Engineer: The target is a protein-tyrosine phosphatase of the PTPc superfamily, from Psychroflexus torquis.

Target sequence: MQLFEVSKINNCRIYISSCPEVSENGSIKLPKFNDLEIVLISLLENREAKFLKLEDESEEAKKVYSEFIHFPIPDMGIPVYKDFVTFIDLMFFKTQHSKKIIIHCKHGIGRSGLIALGLMVKDGSDLIESIKKISKIRGYDIPQSRSQRKLLSYYATNRNKT

Starting minibinder: MLLKEYKLENPSFSELMEIFMKVLKEEFGIDLYKDPGMFLILNFGSEKKSIKVYKKKKKNPRKSIAEGFYDSKKKILKIEKLEK

The two are predicted to dock like this:
């Protein structure tokens, strides 16, 4: 995993990352930290996880991290809006009690950036400034798709209207 | 009751989470938004979607204390308290 710290919310460091590497013997390589309170999030679809030999990622993550969450998002795509809001609210709550949240897809750019930007906006950051920050840190334009940008713009405008 | 069942037609992530959280709180006395000592495994990437809750006691807890499983073929969500 190549980790990029993109924000700090409460006392929780937020990372976007490429997916875990798998060794030639099939071992899933997860970075180890001294902290016990680490949330690993996979945004891979089931077919991607199978192709990448990551079907057992949850069992391996359980050994080294405090939480594992699989929330599949189509590549270059978005979740249903209500699911996005529910997921961001859950992850934002976890920033209060976790030391790290590590968000990965395949490359740690588009889908990972979408969720990270959602968290930054929930925390009160300006969307445009957050996009500039995350894109500079990662070295790629984030969000990667028009649908992802539209979702984030809509979220930034409407997240307080419930 | 240690087991709850719900017939659900193609529920979203938010629908499953809402039901699971409500059952945990009202029937099992577990509030995931107020009890930070709980560890979650969420798996929404399979035909059988699952939510597993563990007491946060060790890096590798062996048994969940509550589980929710949604079977997309049967259209049934089952929620079960496992710790006695």
């Amino acid at each position: 995993m190549q980790l990029f710290e993109v924000s700090k919310i409460n006392n929780c460091r937020i990372y976007i990352s490429s997916c875990p590497e798998v060794s030639e013997n099939g071992s899933i390589k997860l970075p180890k930290f001294n902290d016990l309170e680490i949330v690993l999030i996979s945004l891979l679809e089931n077919r991607e996880a199978k192709f990448l030999k990551l079907e057992d990622e949850s069992e391996e993550a359980k050994k080294v991290y405090s939480e594992f969450i699989h929330f599949p998002i189509p590549d270059m795509g978005i979740p249903v809006y209500k699911d996005f809001v529910t997921f961001i609210d859950l992850m934002f709550f976890k920033t209060q009690h976790s030391k790290k949240i590590i968000i990965h897809c395949k490359h740690g750019i588009g889908r990972s950036g979408l969720i990270a930007l959602g968290l930054m906006v929930k925390d009160g950051s300006d969307l445009i400034e957050s996009i500039k920050k995350i894109s500079k840190i990662r070295g790629y334009d984030i969000p990667q798709s028009r649908s992802q940008r539209k979702l984030l713009s809509y979220y930034a405008t409407n997240r307080n209207k419930t | 009751m240690l087991l709850k069942e719900y017939k659900l037609e193609n529920p979203s992530f938010s629908e499953l989470m809402e039901i699971f959280m409500k059952v945990l709180k009202e029937e099992f006395g577990i509030d995931l938004y107020k009890d930070p000592g709980m560890f979650l495994i969420l798996n929404f990437g399979s035909e059988k979607k699952s939510i597993k809750v563990y007491k946060k006691k060790k890096k590798n807890p062996r048994k969940s204390i509550a589980e929710g499983f949604y079977d997309s073929k049967k259209k049934i969500l089952k929620i079960e308290k496992l710790e006695k």

Analyst: Every structure and change in binding here is computed, not measured.

Engineer: The first trial combines binder swaps S12->T, S14->K, L40->E and P61->K. S12 grazes target D83, helical S14 hydrogen-bonds to it, strand residue L40 pairs backbones with target F68, and P61 contacts target K62. Improvement or regression?

Analyst: A large predicted regression, with no reliable pose. Disturbing both helix and strand contacts may be responsible, but no swap can be singled out.

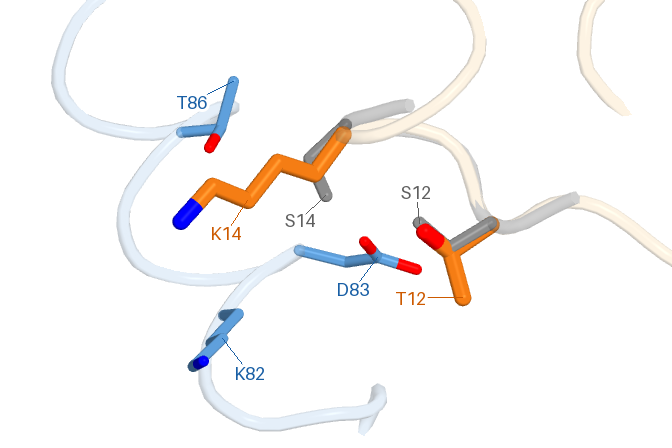
S14->K and S12->T near target K82, D83 and T86, with old side chains gray, new ones orange and target residues blue. Throughout, dashed lines are the polar contacts of just the one model drawn; a bond that most other predictions lack is treated as absent in the text.

Engineer: Binder F44 pairs its backbone with target H70. Does F44->Y lose affinity?

Analyst: No, predicted affinity is preserved, and the starting binder remains the working design. Tyrosine keeps the pairing and meets target P72. The added hydroxyl probably matters little to a backbone interaction.

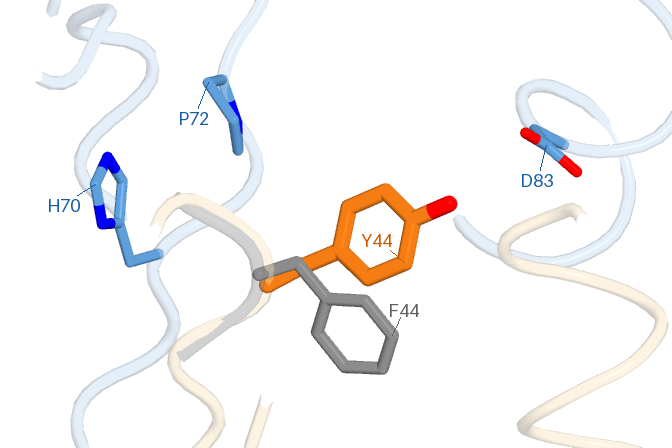
F44->Y with target H70, P72 and D83.

Engineer: Take M17->Q, K34->W, L40->Q and G45->W. M17 and K34 brush target L90 and F93 respectively, L40 pairs with target F68, and G45's backbone bonds to target N46. Worth synthesizing for tighter binding?

Analyst: No, it is predicted to bind far worse, and no convincing complex emerges. Tryptophan might crowd the loop at 45, or glutamine might suit position 40 poorly.

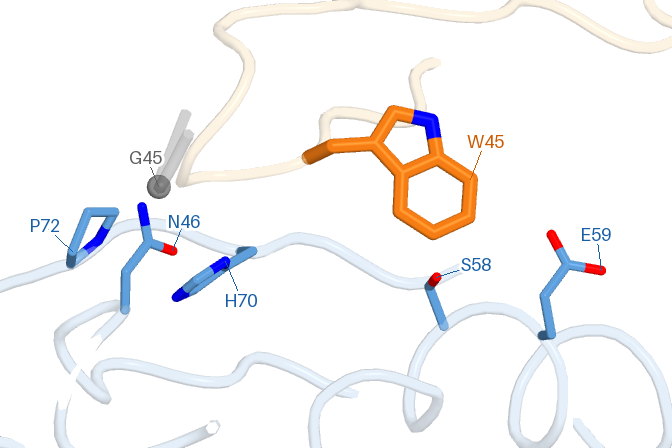
G45->W, overlaid on the earlier pose, near target N46, S58, E59, H70 and P72.

Engineer: M38, on the pairing strand, skims target E67, while loop residue K59 rests against target L36. Do M38->A and K59->F hurt or help?

Analyst: They hurt predicted binding. A38 has no lasting contact, F59 lies against target K62 instead, and binder P61 loses its backbone bond to that lysine. The loop may have shifted unfavorably.

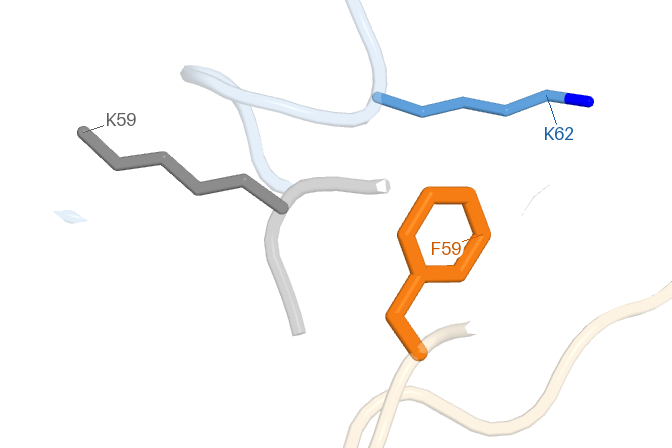
K59->F near target K62, with the old binder overlaid on the new pose.

Engineer: L42 pairs with target F68 and H70 and leans on I69; F44 also pairs with H70. Would L42->Q and F44->N hold the target more firmly?

Analyst: No, far less firmly in the prediction, which finds no dependable pose. Putting a polar amide against hydrophobic I69 is a plausible cause, though asparagine at 44 could contribute.

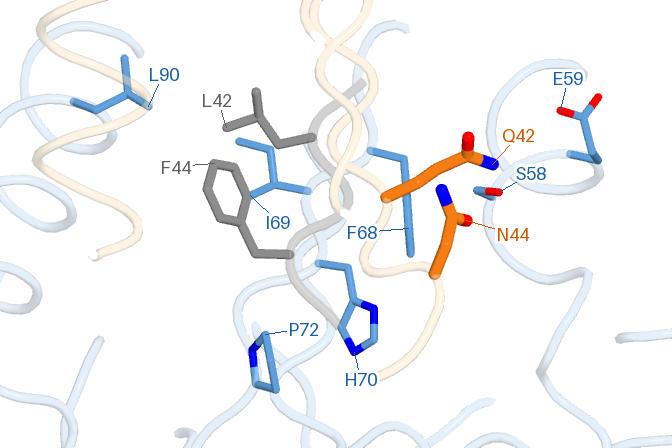
L42->Q and F44->N, overlaid on the earlier pose, near target F68, I69, H70 and P72.

Engineer: I only have budget for better binders. Does M38->I qualify, given methionine's faint contact with target E67?

Analyst: It qualifies; predicted binding rises, making this the working design. I38's backbone bonds to target K94, while binder L40 gains contacts with target E67 and L90. Beta-branched isoleucine favors strand geometry, so it may seat this segment better.

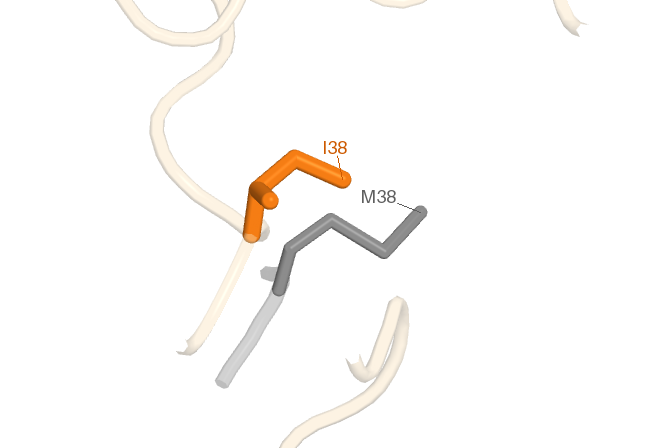
M38->I, with no target residue near enough to draw.

Engineer: Next come D35->G, where the loop aspartate grazes target F93, and I38->M, where the backbone bonds to target K94. Improvement or regression?

Analyst: A predicted regression. G35 makes no persistent contact, the K94 bond disappears, and binder L40 loses its bond to target E67. That fits isoleucine supporting the strand, although glycine may also loosen the loop.

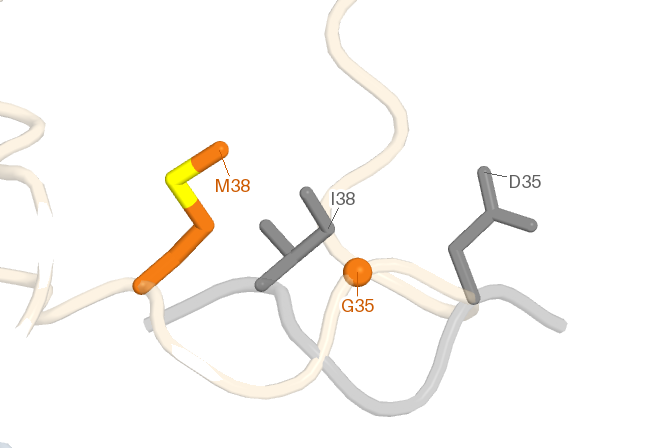
I38->M and D35->G, with no target residue within drawing range.

Engineer: Loop residue L32 brushes target F93. L40 bonds to target E67 and F68 and nestles against L90 and K94. Do L32->F and L40->A lose affinity?

Analyst: Yes, predicted affinity falls. F32 reaches target L90, but A40 only skims the target strand. Alanine is probably too short to replace leucine against the target helix.

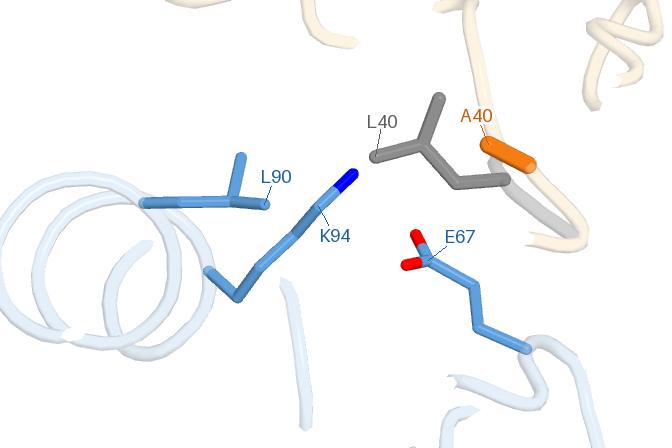
L40->A with target E67, L90 and K94.

Engineer: Loop residue Y33 lies against target D89 and L90; strand residue K55 has no regular target partner. Is Y33->W with K55->F worth making?

Analyst: No, expected binding is much weaker. W33 keeps both contacts and adds target F93, while F55 stays off the interface. The contacts don't explain this loss.

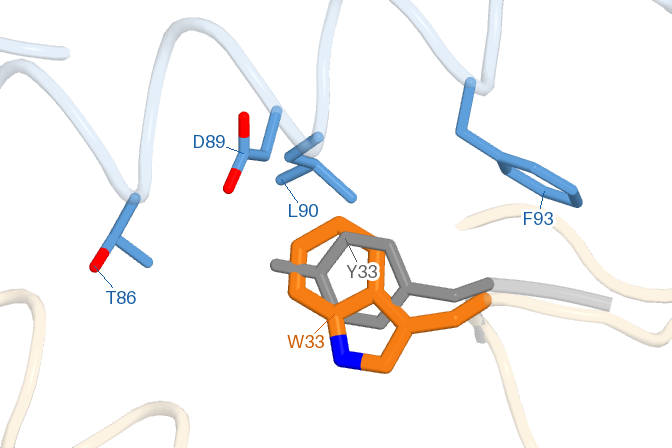
Y33->W with target T86, D89, L90 and F93.

Engineer: Do L40->T and S46->T hurt or help? L40 bridges the target's strand and helix, and loop residue S46 just reaches target N46.

Analyst: They hurt badly in the prediction. T40 still bonds to target E67 and F68 but gives up L90 and K94; T46 remains peripheral. Backbone pairing seems insufficient without leucine's hydrophobic reach.

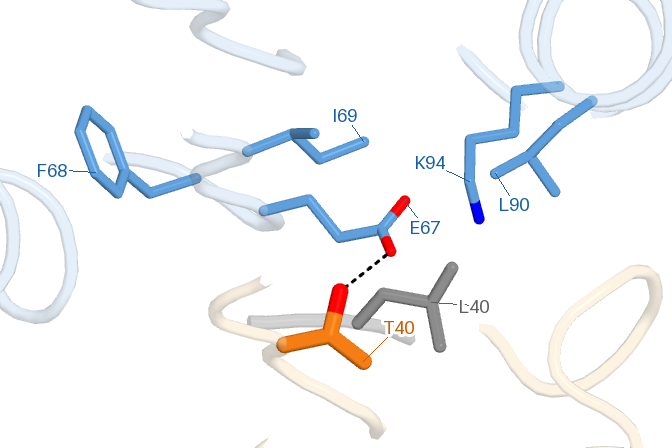
L40->T with target E67, F68, I69, L90 and K94.

Engineer: Neither helical M21 nor strand residue K81 consistently touches the target. Would M21->H and K81->R give a firmer hold?

Analyst: Yes, the modelled hold is firmer, and both enter the working design. Neither new residue engages the target. Binder S14 settles against target T86 but loses hydrogen bonds, so the contacts leave the gain unexplained.

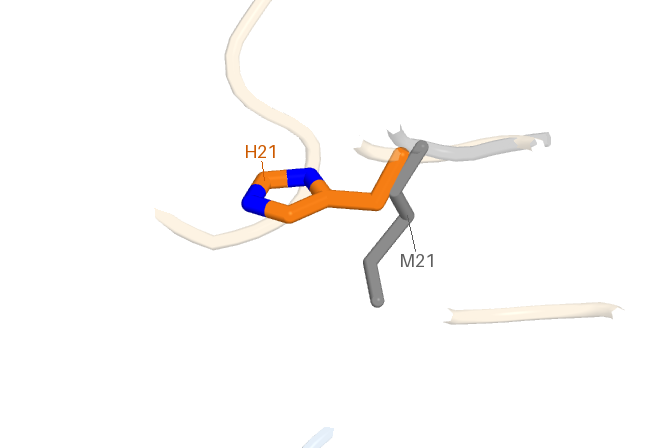
M21->H, with no target residue close enough to show.

Engineer: Strand residue N43 hydrogen-bonds to target H70, and S46 grazes target N46. Do N43->Q and S46->E earn a place in my budget?

Analyst: They don't; predicted binding is flat, so neither is kept. Q43 bonds to target S58 instead, and E46 remains marginal. Exchanging one hydrogen bond for another may be an even trade.

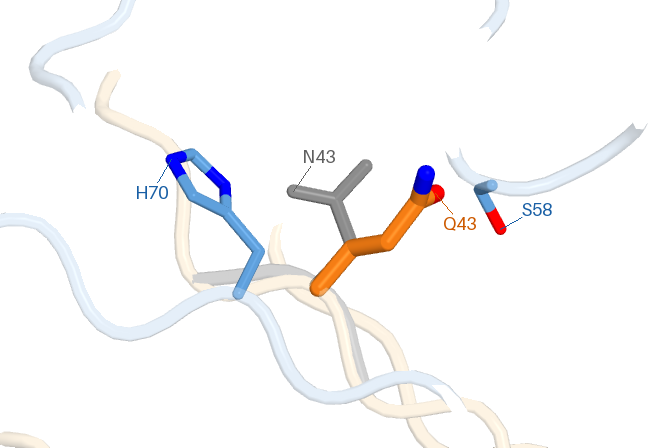
N43->Q with target S58 and H70.

Engineer: Now S46->D and K55->R. The serine brushes target N46, and the lysine has no stable target contact. Improvement or regression?

Analyst: A predicted improvement, and both carry forward. D46 hydrogen-bonds to target N46, and binder K56 gains a salt bridge with target E37, though binder F44 loses its pairing with target H70. Aspartate's short carboxylate may suit the target amide, but R55, still off the interface, could help indirectly.

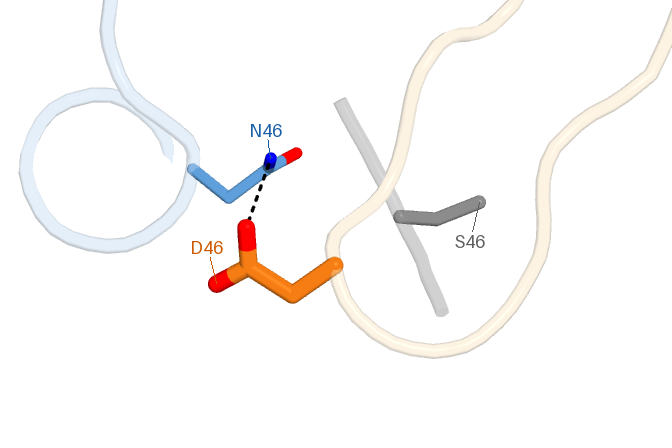
S46->D with target N46.

Engineer: L32 lightly touches target L90 and F93, and binder D46 bonds to target N46. Do L32->E and D46->N lose affinity?

Analyst: Yes, predicted affinity drops sharply. The new asparagine loses that hydrogen bond, and E32 skims target F93 and K94. Either the missing carboxylate at 46 or a charge beside a hydrophobic patch could be responsible.

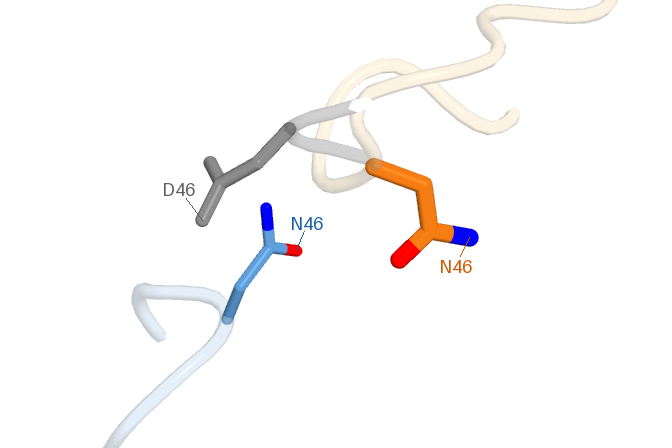
Binder D46->N with target N46.

Engineer: Consider G37->N, F44->A, P61->E and S64->A. Only F44 consistently meets the target, bonding through its backbone to N46 and H70 and resting on P72. Worth synthesizing?

Analyst: Likely so; predicted binding improves, and all four are kept. A44 retains those contacts and sits snugly against target H70, while the other new residues stay off the interface. Binder L40 also reaches target I69. The ring at 44 appears dispensable, but no swap can claim the gain alone.

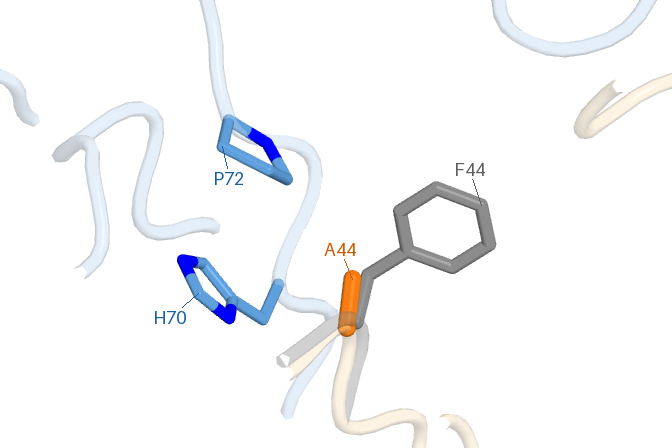
F44->A with target H70 and P72.

Engineer: Which design is best overall?

Analyst: That one, predicted to bind far better than the start, with a confidently modelled interface. It carries M21->H, G37->N, M38->I, F44->A, S46->D, K55->R, P61->E, S64->A and K81->R.

Final sequence: MLLKEYKLENPSFSELMEIFHKVLKEEFGIDLYKDPNIFLILNAGDEKKSIKVYRKKKKNERKAIAEGFYDSKKKILKIERLEK

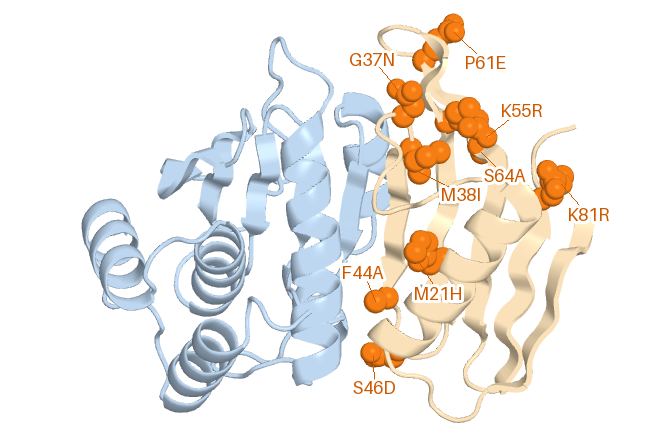
The final complex, with the target pale blue, the binder pale orange and side chains that differ from the start as orange spheres.

Engineer: What does this target want from a binder?

Analyst: The predictions favor a strand that pairs with target E67 through H70, flanked by contacts with the target's helices. On the binder's strand, they favor isoleucine at 38, the only gain from a lone swap, and hydrophobic leucines at 40 and 42, facing target I69 and, for L40, L90 and K94. Position 44 seems to serve mainly through its backbone and can be small. Aspartate at 46 offers a hydrogen bond to target N46.

On the binder's helix, aromatic F13 lies against target F71 and F87, and small, polar S14 bonds to target D83. Binder Y33 covers target D89 and L90, and binder K56 complements the charge of target E37.

The predictions disfavor polar or short side chains at 40, a polar one at 42, and replacing L32, though those swaps always came with others. Nor are extra contacts enough: the W33 variant adds one and is still predicted to bind far worse.